The target is a DUF4410 domain-containing protein from a Myxococcales bacterium: MLRGLRLLGVVAVLAAASAPTAPAHAKPSAEELSSRRGRPTVKLDRLDFPTDVAGARYFKKRLRRMLEKHVRRVEWGAGRNNTIEYRFAVTTLKLEKHDDVLRVSCTAVGRLPGGKSAKSHISFGGDPRKRNHVVEHVLEIVSRGVITRLAELERVRRGDLDKSRVRAPRNNED

The starting design is a 66-residue minibinder: MEIKTLEEFDELADKLFDNEDNIKILKAFVEDRVDEDGKPYIYAEIRAIDSDGFKYLLTFEFSDVD

Predicted starting complex, target first:
Amino acid sequence: MLRGLRLLGVVAVLAAASAPTAPAHAKPSAEELSSRRGRPTVKLDRLDFPTDVAGARYFKKRLRRMLEKHVRRVEWGAGRNNTIEYRFAVTTLKLEKHDDVLRVSCTAVGRLPGGKSAKSHISFGGDPRKRNHVVEHVLEIVSRGVITRLAELERVRRGDLDKSRVRAPRNNED
Amino acid sequence: MEIKTLEEFDELADKLFDNEDNIKILKAFVEDRVDEDGKPYIYAEIRAIDSDGFKYLLTFEFSDVD
């Protein structure tokens, strides 16, 4: 629960932000008007996943669900009748067991239609007894990071977030 | 040791993949870095050990690319 809250820049910007439409009076602020105009439709255009990993089909299916979840939990900007199609690729997923240590590395890239993209890489070394659990957490982390950043980039493109307040790659500055 | 966000590196990577009270964090940090082409990225690292003495390393790198 807590990690979703901290990864949504809109929530942090909006304070108490799970209630964007809590108007006290007839004319809400610009933020509240933005909430009332609805949200863009966000669609996964393409998902690429390595085929040479045992269980690839299972992990790709899990990843698709993670992406759907992350997309719903972040702010993409305002405007009904707008569609954002993004692409996501796991370009590398390597699993090795050496000296009774499981090593997992994963690189993922997300892309917006306008050419903006975000890349994350994660590396794990640890107990080999939980292979699938480790891979699922690795995928969760890379996908969350990428989707959060794509949403920030899209808000900047739409003029819904000041470019000077977007830190590469993650947080607004104080 | 200290964090510096990525929401305290996703709460010490879900207290190292849900092994929670059996996990002791030895070192954890997040820092801004610049790659060889001058592009900024974030680096994050967790080192941990469990109650059986097994050591863990989790690293995370994140950047924009064109």

The site comprises a target strand running from Gly115 to Gly126, a neighboring helix bearing His133, His137, Ile141, Arg144 and Arg149, and nearby loops. The binder's third strand pairs with the target strand through backbone hydrogen bonds. All mutations are in the binder, and residues numbered above 66 belong to the target. Structures and binding effects alike are inferred by computation, not measured.

## Round 1: position 56

The first mutation is tyrosine 56 to phenylalanine, in the third strand, where the tyrosine rests against Phe124, Gly126 and Asp127. It is disfavored by the calculation. Phe56 retains only Phe124, although binder Pro40 gains contact with Pro169. The hydroxyl probably helps the ring engage the polar end of the target strand.

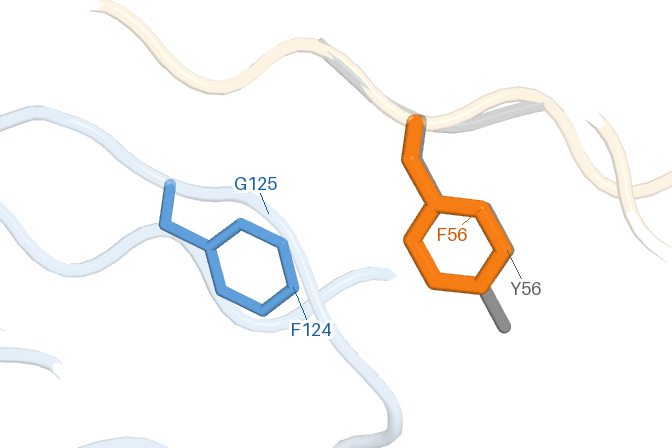
Tyrosine 56 to phenylalanine near target Phe124 and Gly125, with the old binder laid onto the new pose, the old side chain gray, the new one orange and target residues blue. These views use one predicted model apiece and draw its polar contacts as dashes; the text follows the consensus of the predictions, so the two can differ.

## Round 2: position 66

Aspartate 66 to histidine alters the binder's last residue, which grazes Ser117. The calculation is indifferent. His66 only brushes Gly115, Lys116 and Ser117, suggesting that this terminus contributes little.

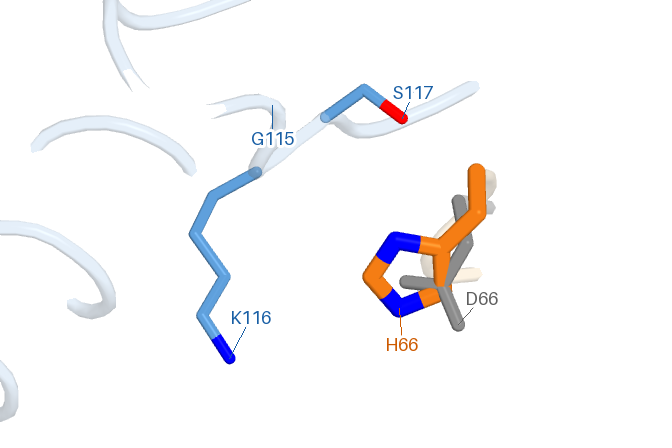
Aspartate 66 to histidine beside target Gly115, Lys116 and Ser117.

## Round 3: position 42

In the second strand, isoleucine 42 to tyrosine replaces a side chain lying against Pro169. The variant performs comparably in silico. Tyr42 contacts Arg167, Ala168 and Pro169 and hydrogen-bonds to the backbone of Arg167 and Ala168. However, the pose shifts and binder Asp18 loses its hydrogen bond to His137, so the changes may cancel.

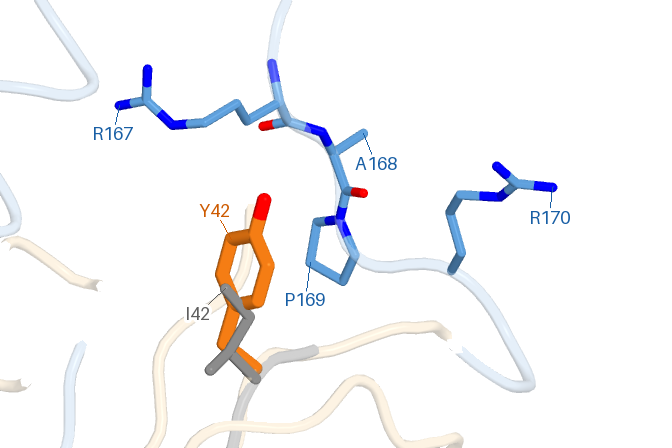
Isoleucine 42 to tyrosine with target Arg167 through Arg170.

## Round 4: position 17

Phenylalanine 17 to arginine changes a loop residue that nestles against Phe124, His137 and Ile141 and makes a backbone hydrogen bond to His133. The result is a predicted loss. In a shifted pose, Arg17 touches His133 and His137 but leaves Phe124 and Ile141, and it approaches the similarly charged Arg144. A charged group seems a poor substitute for a ring on this hydrophobic patch.

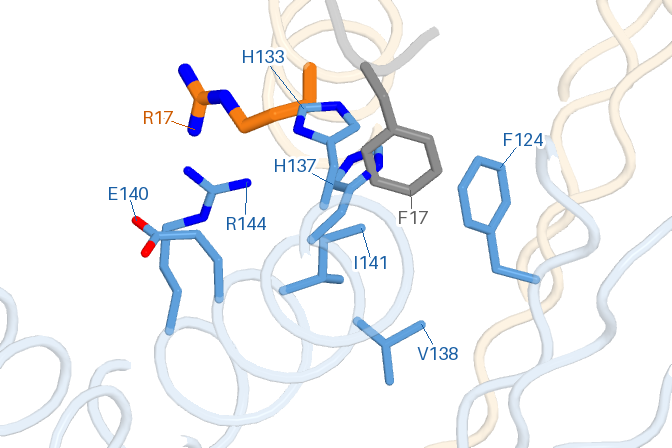
Phenylalanine 17 to arginine among target Phe124, His133, His137, Ile141 and Arg144.

## Round 5: position 52

Aspartate 52 to tryptophan enlarges a loop residue in marginal contact with Arg129. This variant underperforms in silico. Trp52 finds no stable partner on the target, so the cost may come from placing a bulky hydrophobic ring where the target does not bury it.

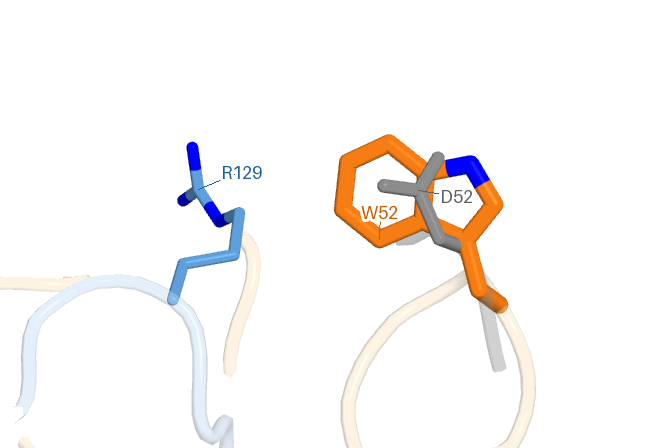
Aspartate 52 to tryptophan with target Arg129.

## Round 6: position 61

Glutamate 61 to glutamine neutralizes a third-strand residue whose backbone pairs with His121. Neither gain nor loss is predicted. Gln61 preserves the pairing and also leans on His121, an addition that apparently matters little.

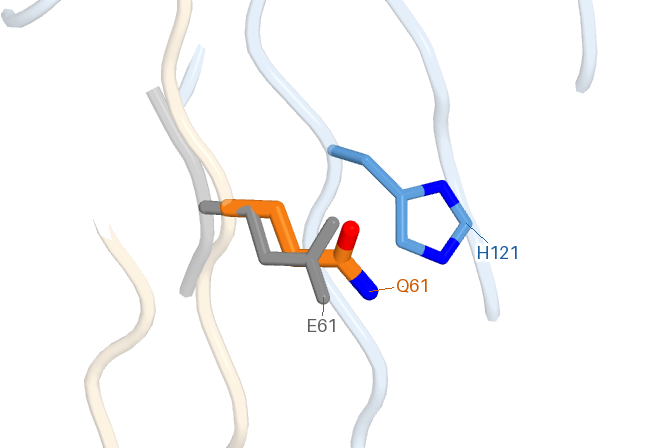
Glutamate 61 to glutamine beside target His121.

## Round 7: position 14

Aspartate 14 to threonine modifies a loop position that just reaches His137. The computed outcome is essentially unchanged. Thr14 sits more fully against His137, but the contact is perhaps too peripheral to count.

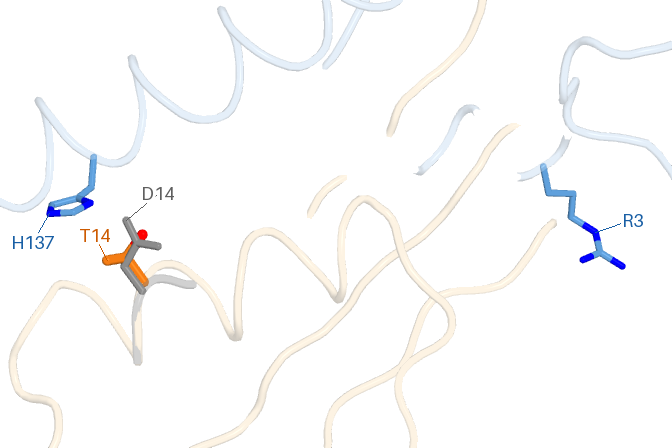
Aspartate 14 to threonine with target Arg3 and His137.

## Round 8: position 16

Leucine 16 to asparagine replaces a loop residue that only skims Phe124. The calculation strongly disfavors it, and the binder can no longer be placed reliably on the target. So light a contact does not explain the effect; leucine may instead support the binder's own fold and position Phe17.

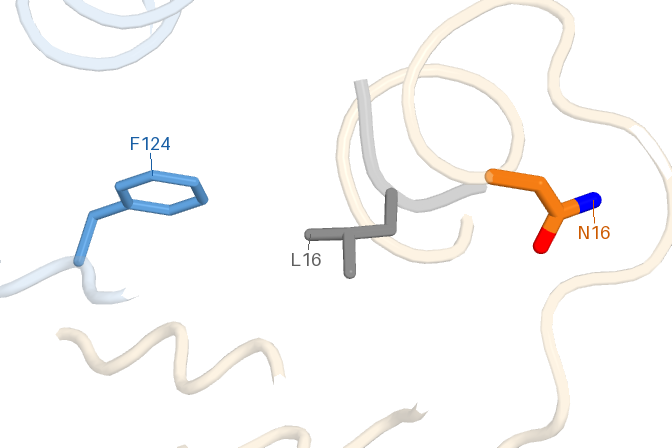
Leucine 16 to asparagine near target Phe124, with the variant laid onto the earlier design's pose.

## Round 9: position 16

Leucine 16 to aspartate removes the same side chain from the edge of Phe124. A large predicted loss follows, again without a dependable model of the complex. Since neutral and charged replacements fare alike, lost hydrophobicity is a likelier cause than charge alone.

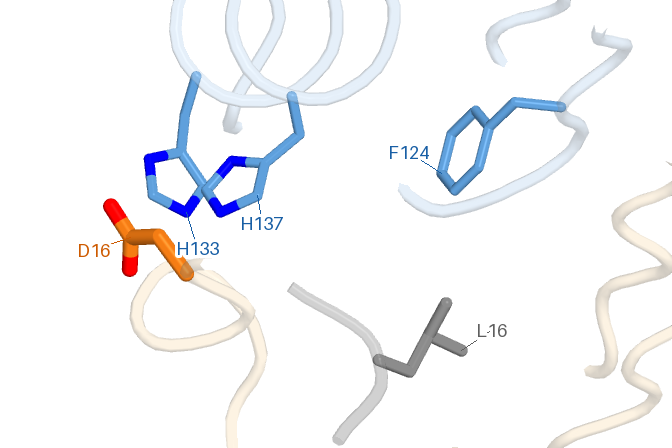
Leucine 16 to aspartate near target Phe124, His133 and His137, with the variant laid onto the earlier design's pose.

## Round 10: position 54

The running best is still the starting design. Phenylalanine 54 to histidine changes a third-strand ring that contacts Gly126, Asp127 and Pro128. The mutation is computed to be favorable and is carried forward. His54 touches only Asp127, so broader contact is not the explanation. A smaller, polar ring may be a better neighbor for that carboxylate.

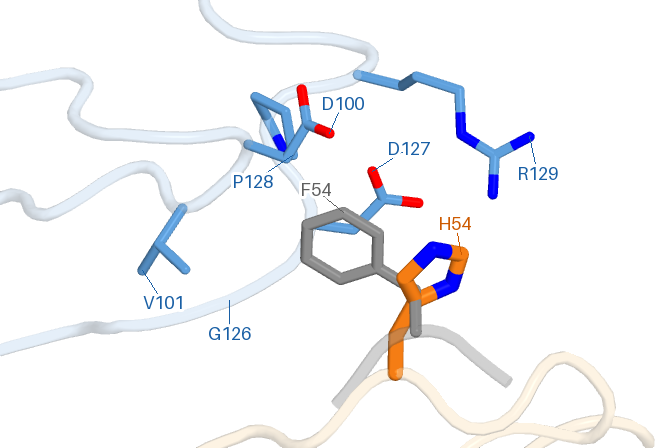
Phenylalanine 54 to histidine near target Gly126, Asp127, Pro128 and Arg129.

## Round 11: position 5

Threonine 5 to glutamine affects a loop residue with no persistent target contact. The variant is level with the running best in silico. Gln5 just reaches Arg167, probably too tenuously to matter.

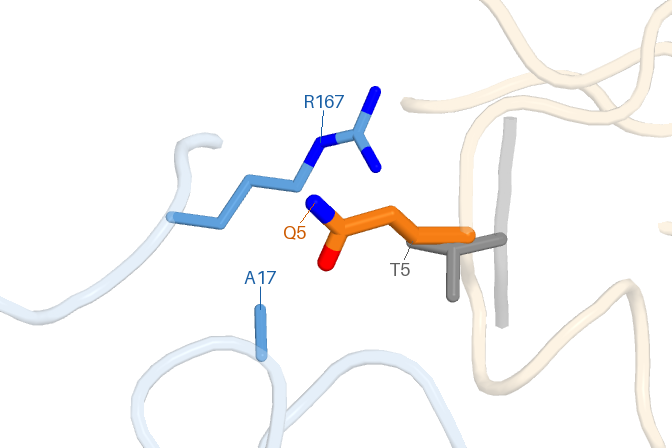
Threonine 5 to glutamine with target Ala17 and Arg167.

## Round 12: position 60

Phenylalanine 60 to alanine removes a third-strand ring lying against Ser120 and Ile141. The variant outperforms the running best in silico and replaces it. Ala60 only grazes His121 and Ile122, while binder Glu61 gains a backbone hydrogen bond to Ser120. Binder Leu58 loses contact with Ile122, and Phe62 with Ala118 and Lys119. Less bulk may let the paired strands settle more comfortably, although the contacts alone do not establish this.

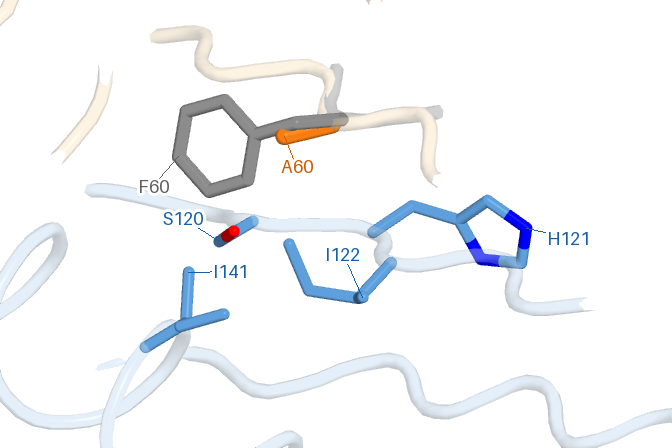
Phenylalanine 60 to alanine with target Ser120, His121, Ile122 and Ile141.

## Round 13: position 62

Further along the strand, phenylalanine 62 to leucine changes a residue now touching Ser120 and Gly145. This brings a predicted gain and joins the running best. Leu62 keeps those partners and adds Arg149, while binder Asp64 gains contact with Leu153. Leucine plausibly fits between the target's strand and helix more easily than a broad, rigid ring.

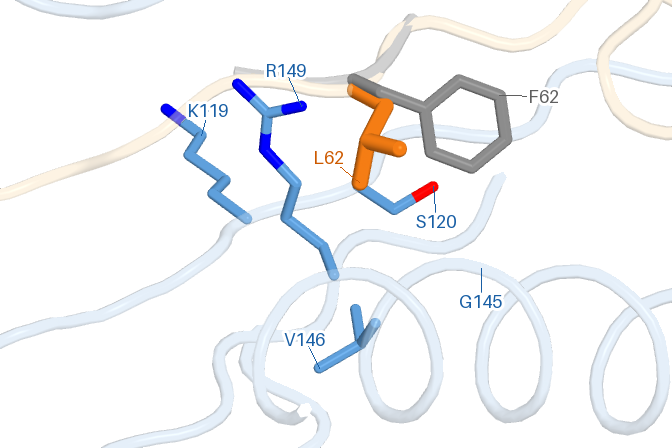
Phenylalanine 62 to leucine among target Ser120, Gly145, Val146 and Arg149.

## Round 14: position 17

Phenylalanine 17 to asparagine revisits the loop residue that now contacts Phe124 and His137, with a backbone hydrogen bond to His133. It is computed to be unfavorable. Asn17 hydrogen-bonds to His133 and touches His137 but gives up Phe124, and binder His54 and Tyr56 lose contact with Asp127. Polar bonding apparently cannot replace the ring's hydrophobic contact.

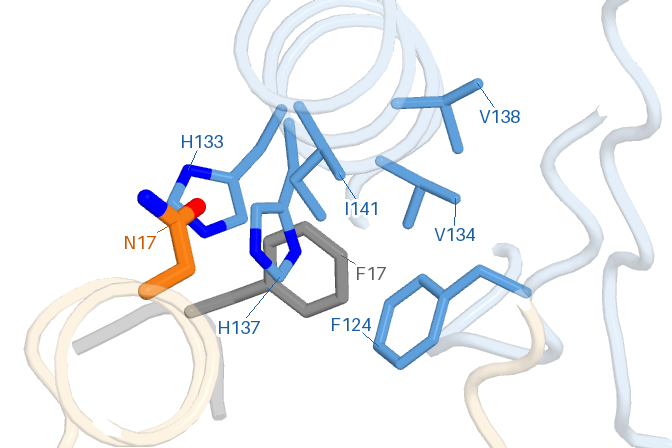
Phenylalanine 17 to asparagine among target Phe124, His133, His137 and Ile141.

## Round 15: position 17

Phenylalanine 17 to glutamate puts an acid in place of the same ring beside Phe124 and His137. The predicted loss is large. Glu17 makes the contacts that asparagine does, but the pose shifts, binder His54 leaves Asp127, and Tyr56 leaves Gly126. As with the other replacements here, a new salt bridge from binder Asp14 to Arg144 does not compensate. Each loses Phe124, and glutamate probably adds the cost of partly burying a carboxylate.

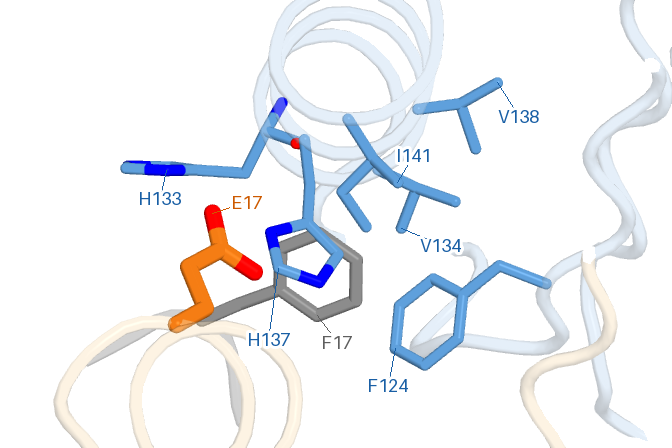
Phenylalanine 17 to glutamate among target Phe124, His133, His137 and Ile141.

## Round 16: position 61

Glutamate 61 to glutamine recurs, now with the glutamate making backbone hydrogen bonds to both Ser120 and His121. The calculation shows no clear preference. Gln61 retains these bonds, as expected of interactions made by the main chain.

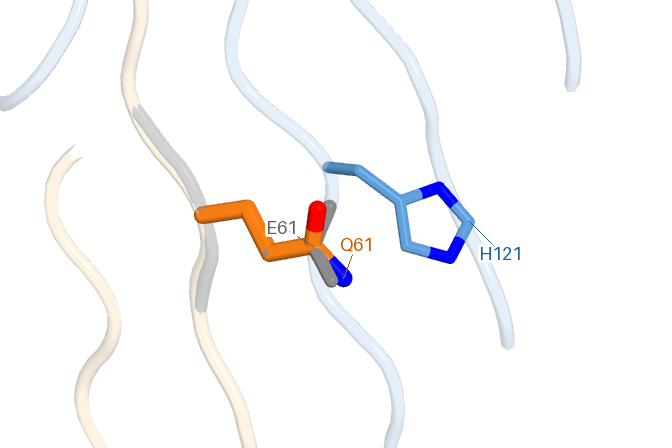
Glutamate 61 to glutamine with target His121.

## Round 17: position 61

Glutamate 61 to arginine reverses the charge of the same residue bonded to Ser120 and His121. Predicted performance holds steady. The backbone bonds persist, and binder Pro40 gains contact with Arg170. Side-chain charge appears unimportant at this position.

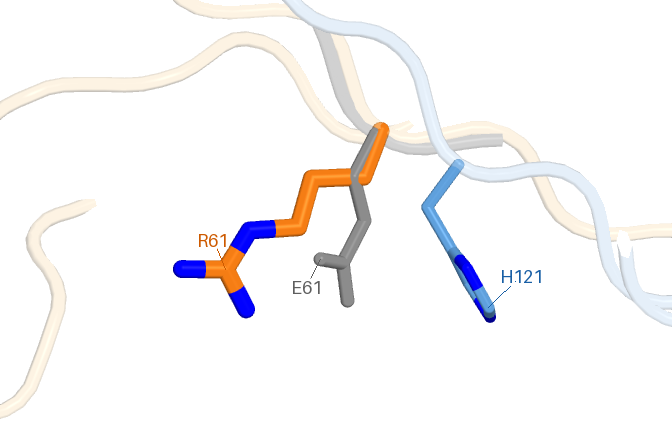
Glutamate 61 to arginine with target His121.

## Round 18: position 52

Aspartate 52 to tyrosine replaces a loop residue that, in the running best, forms a salt bridge with Arg129. The change is computed to be neutral. Tyr52 has no lasting target contact, so the bridge appears dispensable. The contacts do not explain why tyrosine is tolerated when tryptophan is not; its smaller, more polar ring or the intervening mutations may be responsible.

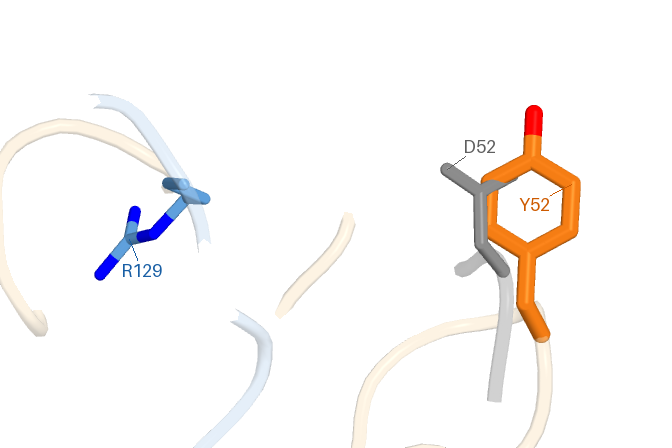
Aspartate 52 to tyrosine with target Arg129.

## The resulting design

The overall best carries phenylalanine 54 to histidine, phenylalanine 60 to alanine and phenylalanine 62 to leucine. It far outperforms the starting design in silico, and its interface is modelled with confidence.

Its sequence is: MEIKTLEEFDELADKLFDNEDNIKILKAFVEDRVDEDGKPYIYAEIRAIDSDGHKYLLTAELSDVD

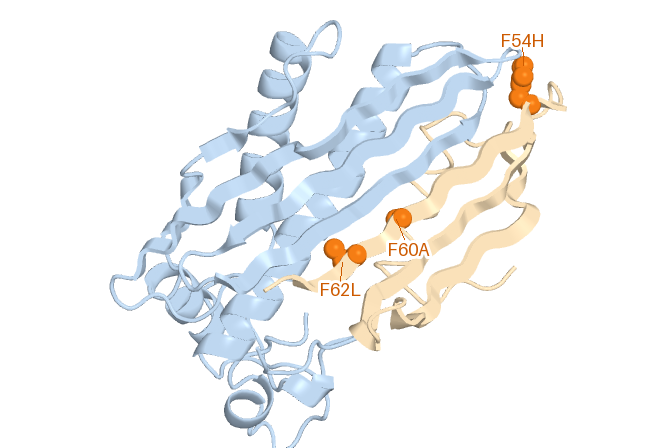
The final complex, with the target pale blue, the binder pale orange and side chains that differ from the start as orange spheres.

## What the target asks of a binder

The predictions favor a binder strand whose backbone at positions 57, 59, 61, 63 and 65 pairs with target Gly125, Ser123, His121, Lys119 and Ser117. Along it, more bulk is not necessarily better: polar histidine at 54, small alanine at 60 and aliphatic leucine at 62 are each preferred to phenylalanine. Position 56 does better with tyrosine's hydroxyl than without it.

Target Phe124 is covered by binder Phe17, Tyr56 and Leu58, and the calculation favors keeping both Phe17 and its neighbor Leu16 hydrophobic. Polar or charged replacements at these loop positions are the clearest thing to avoid, and tryptophan at 52 is also disfavored. Modelled salt bridges from binder Asp10 to Arg144 and Asp64 to Arg149 flank the interface, although no round tests them. The substitutions tried at 5, 14, 42, 61 and 66 make little predicted difference, even when they add contacts.